# Designing a minibinder for an Atopobiaceae amidase

The target is N-acetylmuramoyl-L-alanine amidase from Atopobiaceae.

Target sequence: MNVHYSTGRFGQSISKIVIHHNVGNLTTETIYSTWQTRAASAHYQVEANGTVGQLVLDSNTAWHAGNWTINTQSIGIEHADYKDGNGQWRMTEATINSGARLVAALCLQYSLGRPQWGVNVVGHNECVSTECPASLAVGGSQHDEYITKAQEWYDKLSKI

Starting binder sequence: NLTSRQLRRMIRNLSRVVRQLQGALARQYAKEASERRRRYIRRLNRDMTRVMNRMERLYAELERAEEEEARQQ

Backbone model:
């Protein structure tokens, strides 16, 4: 990103991962363009085919949580989604697998421990009042699948 | 109802405030830790949140204003 992020972490360490949904099937290029005219950004975009793009370096503060303190202490991950036949937000299995793997890798990288929702992984809706991250939120249709897969990836990756 | 031009000006003004707050934060973190420093940093963090959230709302208003203005052309 060239705008709408901040250099450095202002003395804070990464302690949380905040989960977001795009409210659409966006690519890394598309969301980069969107954020040129929004006061927002995130560190990673996970695309519908499972491709992961990085838009803000981990060492910098992305503008994603709606709370500056949380922004300085967290990694923000955006996920492509779509409306299903019933009008509900959902993610492809490729998106879930890649997003969960990224969460696991970050938990290892920054010594956050095994992924645990409400501790080292939270939804955007747990930071501010919002519907984001919809299907991945606590009680969402894909929530249990996502966090279970992140824990499975963590266990697998920690053996390497 | 604000025009797209007015909204863009407000966004530019808030962007300047964000840069000022970031500068103030950087200066405080360059100092030795103290209770006064901690209290001021908390205040700056709160102000950053308020300004950033205001900018986000203004961008949403800008999108709506631009759509309305385009329909009137």
């Amino acid at each position: 990103m060239n705008v709408h992020y901040s250099t450095g972490r202002f003395g804070q360490s990464i302690s949380k991962i905040v989960i977001h949904h795009n409210v659409g099937n966006l690519t890394t290029e598309t969301i980069y363009s969107t954020w040129q005219t929004r006061a927002a950004s995130a560190h990673y975009q996970v695309e519908a085919n499972g491709t992961v793009g990085q838009l803000v370096l981990d060492s910098n503060t992305a503008w994603h949580a709606g709370n500056w303190t949380i922004n300085t202490q967290s990694i923000g991950i955006e996920h492509a989604d779509y409306k299903d036949g019933n009008g509900q937000w959902r993610m492809t299995e490729a998106t879930i697998n890649s997003g969960a793997r990224l969460v696991a890798a970050l938990c290892l990288q920054y010594s956050l421990g095994r992924p645990q929702w409400g501790v080292n992984v939270v939804g955007h809706n747990e930071c501010v009042s919002t519907e984001c991250p919809a299907s991945l939120a606590v009680g969402g249709s894909q929530h249990d699948e996502y966090i279970t897969k992140a824990q499975e990836w963590y266990d697998k990756l920690s053996k390497i | 109802n604000l025009t797209s031009r007015q909204l863009r000006r407000m966004i530019r003004n808030l962007s300047r405030v964000v840069r000022q707050l970031q500068g103030a934060l950087a200066r405080q973190y360059a100092k030795e830790a103290s209770e006064r420093r901690r209290r001021y940093i908390r205040r700056l963090n709160r102000d950053m949140t308020r300004v950033m959230n205001r900018m986000e709302r203004l961008y949403a208003e800008l999108e709506r204003a631009e759509e309305e203005e385009a329909r009137q052309q």

Every structure here is a computed model of binder and target, and every binding outcome is a prediction rather than a measurement.

1. Problem: T49I replaces a small polar residue in the binder's second helix with a hydrophobic one. The starting design cannot be placed reliably on the target, so what T49 touches is unknown. Keep or toss? Solution: Toss; predicted binding worsens. The variant cannot be placed reliably either, leaving no contacts to explain the result. The starting design remains the current lead.

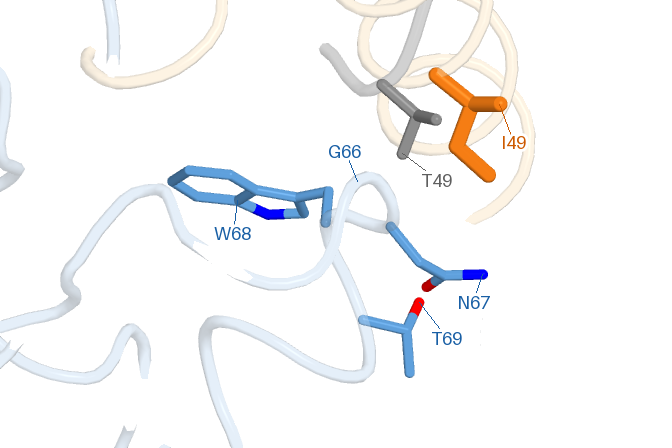
T49I, with the old side chain in gray, the new one in orange and target residues G66, N67, W68 and T69 in blue. These views use one predicted model apiece and draw its polar contacts as dashes; the description keeps to bonds found in a majority of the models.

2. Problem: Y59E trades an aromatic ring in the binder's second helix, with no known partners so far, for a negative charge. Does this variant hold onto the target as well as before? Solution: No, it is predicted to hold on less well. Its position on the target is still uncertain, so the loss of the ring cannot be separated from the arrival of the charge.

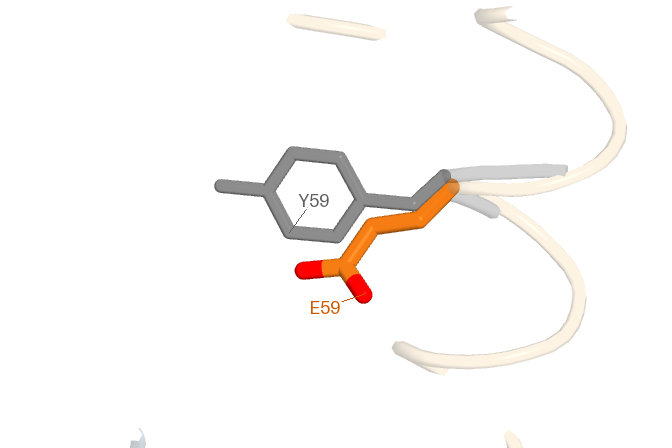
Y59E, with the old binder laid onto the new pose and no target residue close enough to draw.

3. Problem: E63Q removes a charge farther along the binder's second helix while preserving the side chain's size. The contacts of E63 are unknown. Is the interaction likely to be reinforced? Solution: No, it is predicted to be undermined. Neither version gives a dependable complex, and the reason stays open.

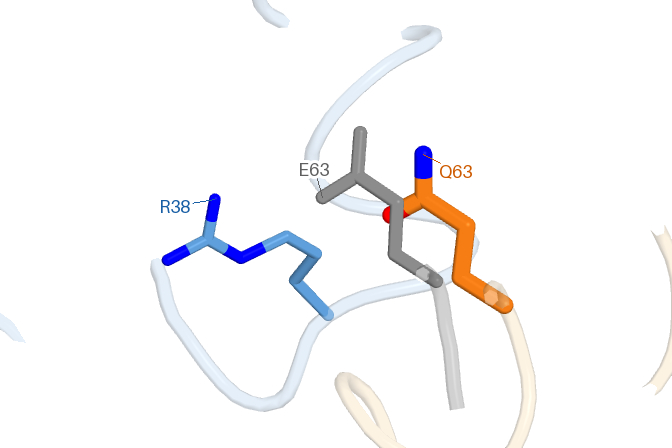
E63Q, shown with target residue R38.

4. Problem: A26R puts a long, positively charged side chain in the binder's first helix, where the alanine has no established contacts. Does it impair binding? Solution: No, it improves predicted binding and becomes the current lead. The binder now takes a credible position, with R26 hydrogen bonding to the backbone of target T7 and resting against target F10. Arginine probably suits this loop because its hydrocarbon stem can cover an aromatic ring while its tip donates a hydrogen bond.

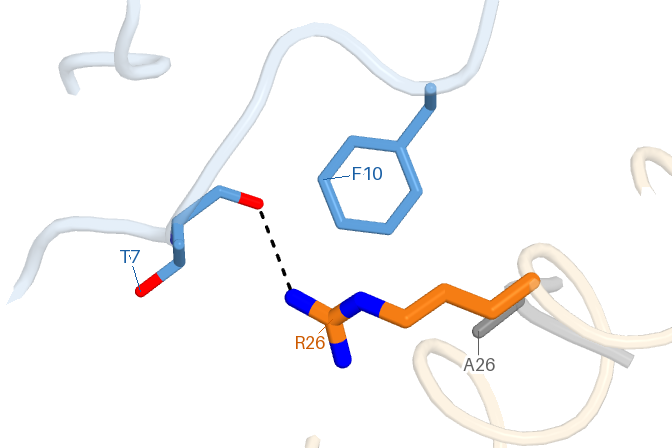
A26R, shown with target residues T7 and F10.

5. Problem: Binder M48, in the second helix, lies against target W68. M48Y offers a ring and a hydroxyl in its place. For binding, is that a keep or a toss? Solution: Either; predicted binding is about the same, and the current lead retains M48. The tyrosine touches target G66, N67 and W68 and hydrogen bonds to N71, but the binder shifts. Among other changes, binder Q22 leaves target S6 and F10 for W63 and W68, and binder V18 loses target W63. The gains and losses appear to cancel.

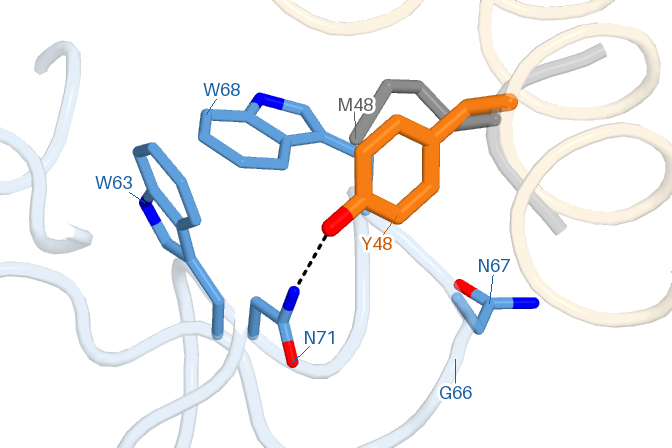
M48Y, with the old binder laid onto the new pose near target W63, G66, N67, W68 and N71.

6. Problem: Binder M52, in the second helix, contacts target W63 and W68. M52I keeps the position hydrophobic but makes it shorter and branched. Does the variant hold on as well as the current lead? Solution: Yes, and far better in the model, so M52I is carried forward with A26R. Isoleucine touches the same tryptophans, so the contacts alone do not explain the gain. A less flexible side chain may fit the rings more snugly and give up less freedom on binding.

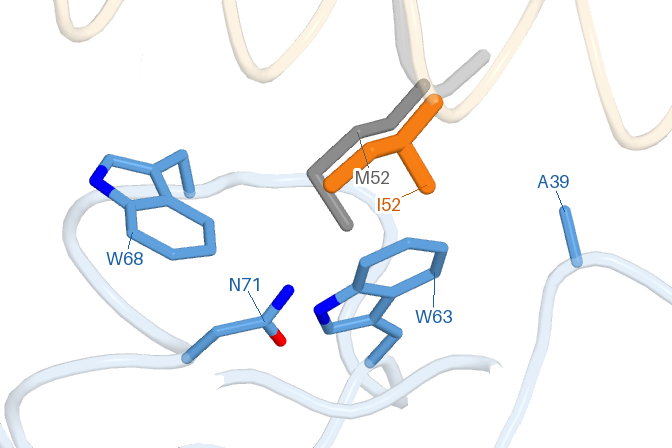
M52I among target residues A39, W63, W68 and N71.

7. Problem: Binder N45, early in the second helix, hydrogen bonds to target W68 and T69 and also leans on W68. Is N45K, which is longer and positively charged, likely to reinforce the interaction? Solution: No, it is expected to undermine it severely. Lysine still touches W68 but makes neither hydrogen bond. Elsewhere, binder Y29 loses its bond to target Q12, although binder R26 gains one to target T7. The short amide probably has a reach and geometry that lysine cannot reproduce.

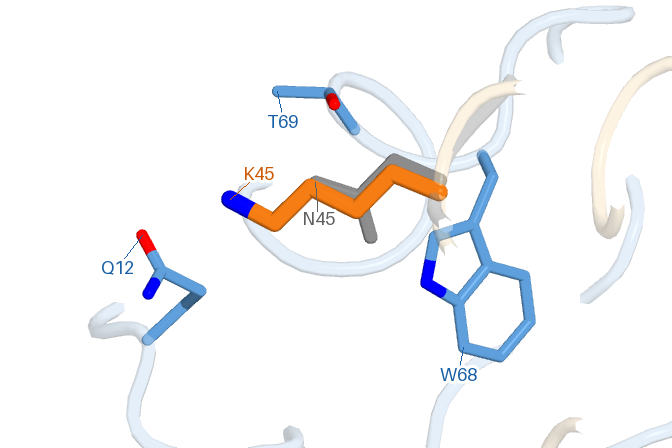
N45K, shown with target residues Q12, W68 and T69.

8. Problem: Binder I52 sits against target W63 and W68, and I52F presents those tryptophans with an aromatic partner. Does this substitution impair binding? Solution: Yes, predicted binding is greatly impaired, and I52 stays. The model no longer settles on a reliable placement. Since methionine is accommodated and isoleucine does much better, the likely issue is shape: a broad, rigid ring may not fit the available space.

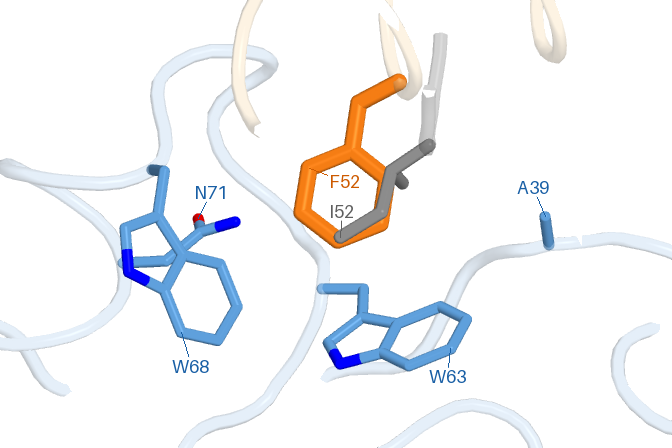
I52F among target residues A39, W63, W68 and N71.

9. Problem: Binder Q22, in the first helix, hydrogen bonds to target S6 and touches F10. Q22E adds a negative charge with little change in shape. Keep or toss? Solution: Keep; predicted binding improves, making Q22E+A26R+M52I the current lead. Glutamate preserves both contacts, and nearby binder R19 gains a hydrogen bond to the backbone of target Y5. The carboxylate may be a better acceptor for the serine, and it may also help orient R19, one helical turn away.

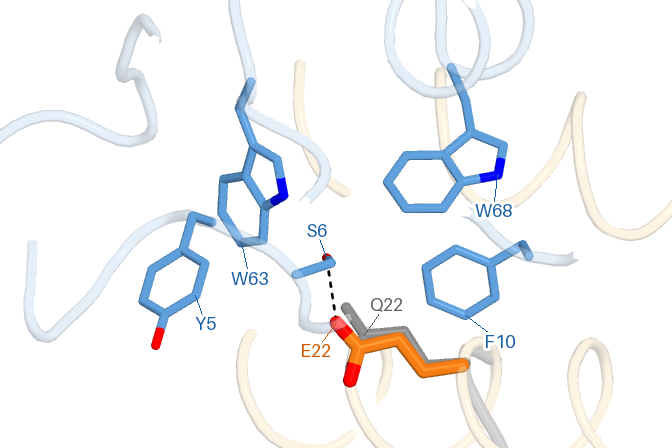
Q22E near target residues Y5, S6, F10, W63 and W68.

10. Problem: Binder E22 hydrogen bonds to target S6 while lying against F10. E22I makes it purely hydrophobic. Does the variant still grip the target as well? Solution: No, its modelled grip is weaker. Isoleucine touches target F10 and W68 but cannot bond to S6. Binder R19 also loses its bond to target Y5, and binder Y29 loses target G11 and Q12. The added hydrophobic contact apparently does not repay these losses along the loop.

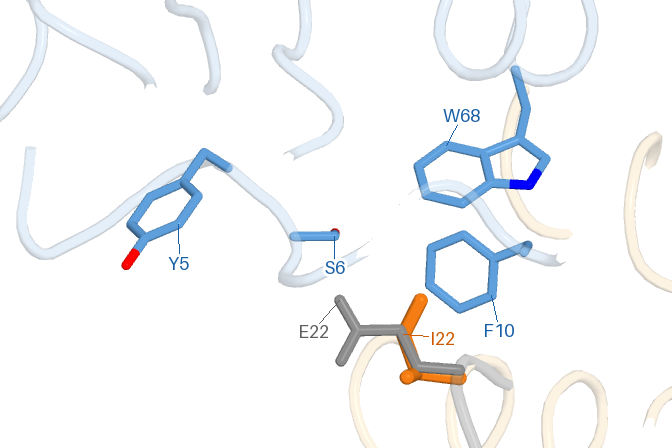
E22I near target residues Y5, S6, F10 and W68.

11. Problem: Binder M55, in the second helix, touches target A39. Is the larger, aromatic side chain of M55Y likely to strengthen the interaction? Solution: No, the prediction is that it weakens, so M55 stays. Tyrosine keeps A39, reaches target H4 and W63, and hydrogen bonds to H4. These added contacts do not explain the decline, though the ring might crowd binder Y59, which also uses H4.

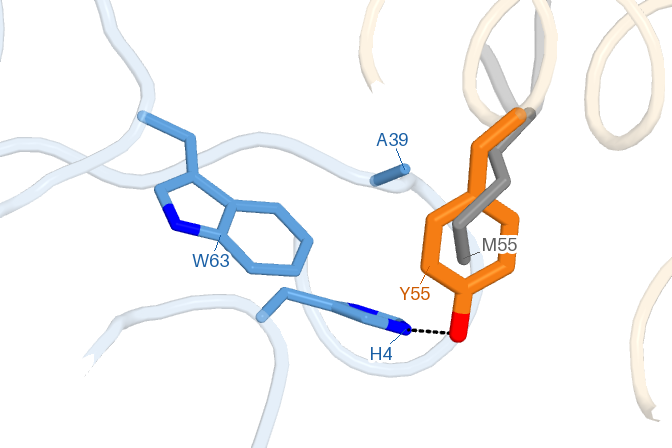
M55Y, shown with target residues H4, A39 and W63.

12. Problem: In the current lead, binder Y59 hydrogen bonds to target H4 and spreads across H4, T37, R38 and A39. Does the smaller polar side chain of Y59N impair binding? Solution: Yes, computed binding is impaired. Asparagine touches and hydrogen bonds with R38 and A39, but gives up H4 and T37. Binder E66 gains a salt bridge to target R38, while binder I52 loses target W63 and binder N53 loses its bond to target G66. The new polar contacts seem an incomplete substitute for the ring's reach.

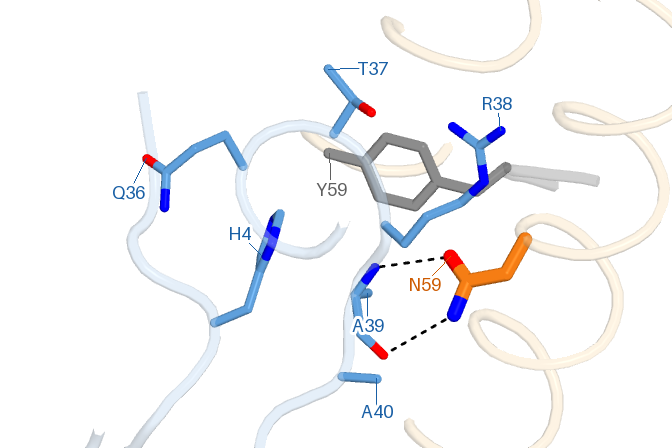
Y59N near target residues H4, T37, R38 and A39.

13. Problem: Binder E56, in the second helix, rests against target R38, forms a salt bridge with it and hydrogen bonds to the backbone of A39. E56Y swaps its charge for a ring. Keep or toss? Solution: Either; predicted binding is essentially unaffected, and the current lead keeps E56. Tyrosine lies against target A39 and A40, while binder R19 loses its bond to target Y5. The new packing may offset the missing polar contacts, suggesting that the salt bridge is replaceable.

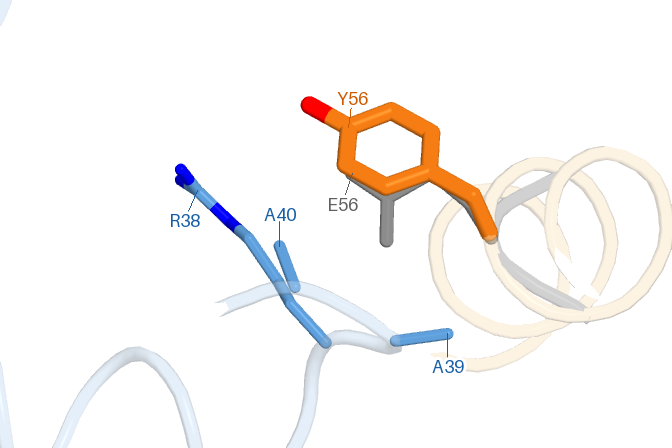
E56Y, shown with target residues R38, A39 and A40.

14. Problem: E22Y puts a ring and a hydroxyl where the binder's glutamate meets target S6 and F10. Does this variant hold on as well as before? Solution: No, it is predicted to hold on far less well. No trustworthy complex emerges, so its contacts are unknown. Tyrosine may be too bulky for a site that accommodates glutamate, glutamine and isoleucine.

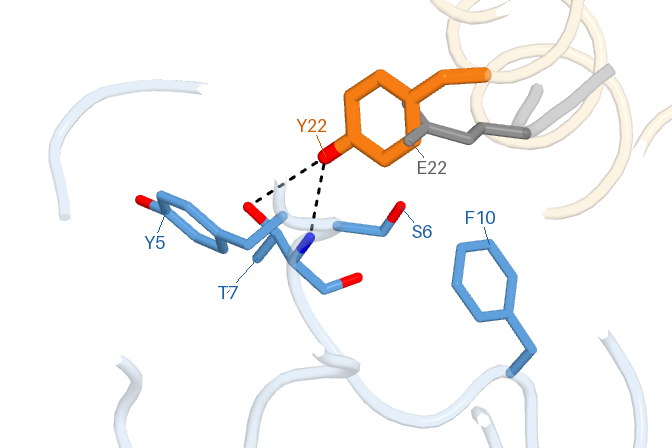
E22Y near target residues Y5, S6, T7 and F10.

15. Problem: Binder R26 touches target F10 and hydrogen bonds to the backbone of T7. Is the interaction likely to be reinforced by the compact, hydrophobic side chain of R26I? Solution: No, the model expects it to be undermined. Isoleucine retains F10 but cannot make the backbone bond. With both alanine and isoleucine trailing arginine, the long reach and polar tip probably matter.

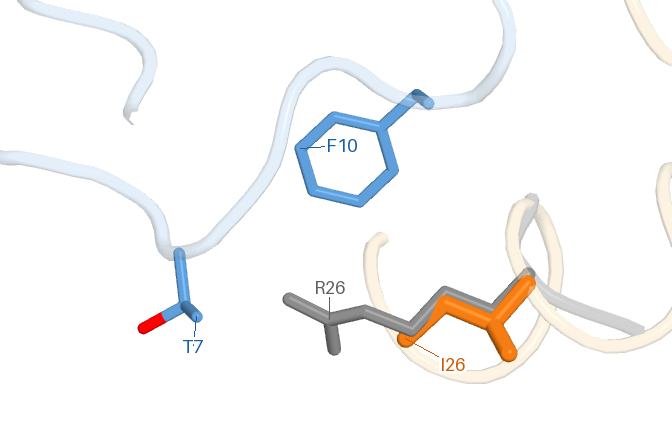
R26I, shown with target residues T7 and F10.

16. Problem: Binder Y59 covers target H4, T37, R38 and A39 and hydrogen bonds to H4. Y59I replaces it with a branched hydrocarbon. Does that impair binding? Solution: Yes, predicted binding drops sharply. Isoleucine reaches only R38 and A39. Like asparagine it loses H4 and T37, but it makes no hydrogen bonds in return, which may explain the larger penalty.

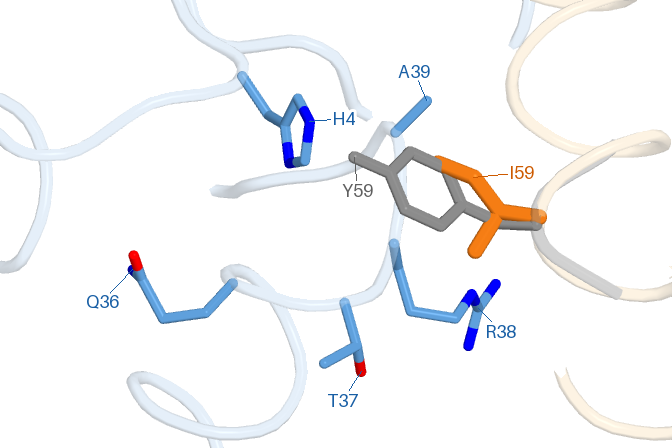
Y59I near target residues H4, Q36, T37, R38 and A39.

The best design overall is Q22E+A26R+M52I, which has a confidently modelled interface and is predicted to bind far better than the start.

Final binder sequence: NLTSRQLRRMIRNLSRVVRQLEGALRRQYAKEASERRRRYIRRLNRDMTRVINRMERLYAELERAEEEEARQQ

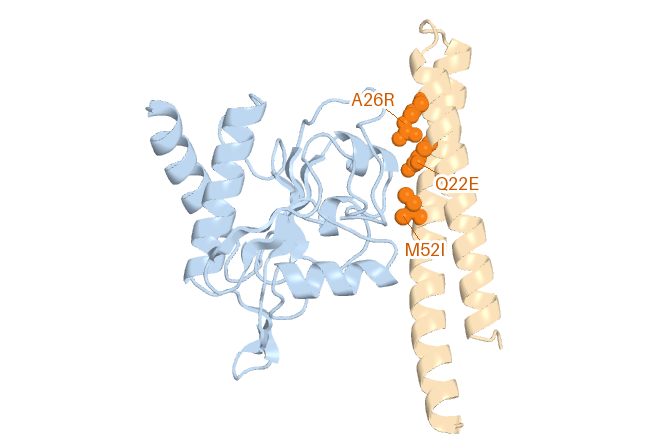
The final complex, with the target in pale blue, the binder in pale orange and the side chains that differ from the start as orange spheres.

The predictions favor a binder that covers the target's aromatic residues F10, W63 and W68 and hydrogen bonds to the loops around them. On the binder's first helix, that means glutamate at 22 for target S6 and arginine at 26 for the backbone of target T7. Both lie against F10, alongside binder L25 and Y29.

On the second helix, the models prefer a compact, branched isoleucine at 52 against the tryptophans, a short amide at 45 to bond with target W68, and tyrosine at 59 to span target H4 and T37 through A39. Binder T49 bonds to the backbone of W68 in the final model, a plausible reason to keep its hydroxyl. Binder positions 48 and 56 are more forgiving, each accepting tyrosine without a gain.

The predictions argue against bulky rings at binder positions 22, 52 and 55, lysine at 45, and dropping the ring at 59. They also disfavor trading the hydrogen bonding side chains at 22, 26, 49 or 59 for isoleucine. Against this target, a side chain's fit and hydrogen bonds appear to matter more than how many neighbors it touches.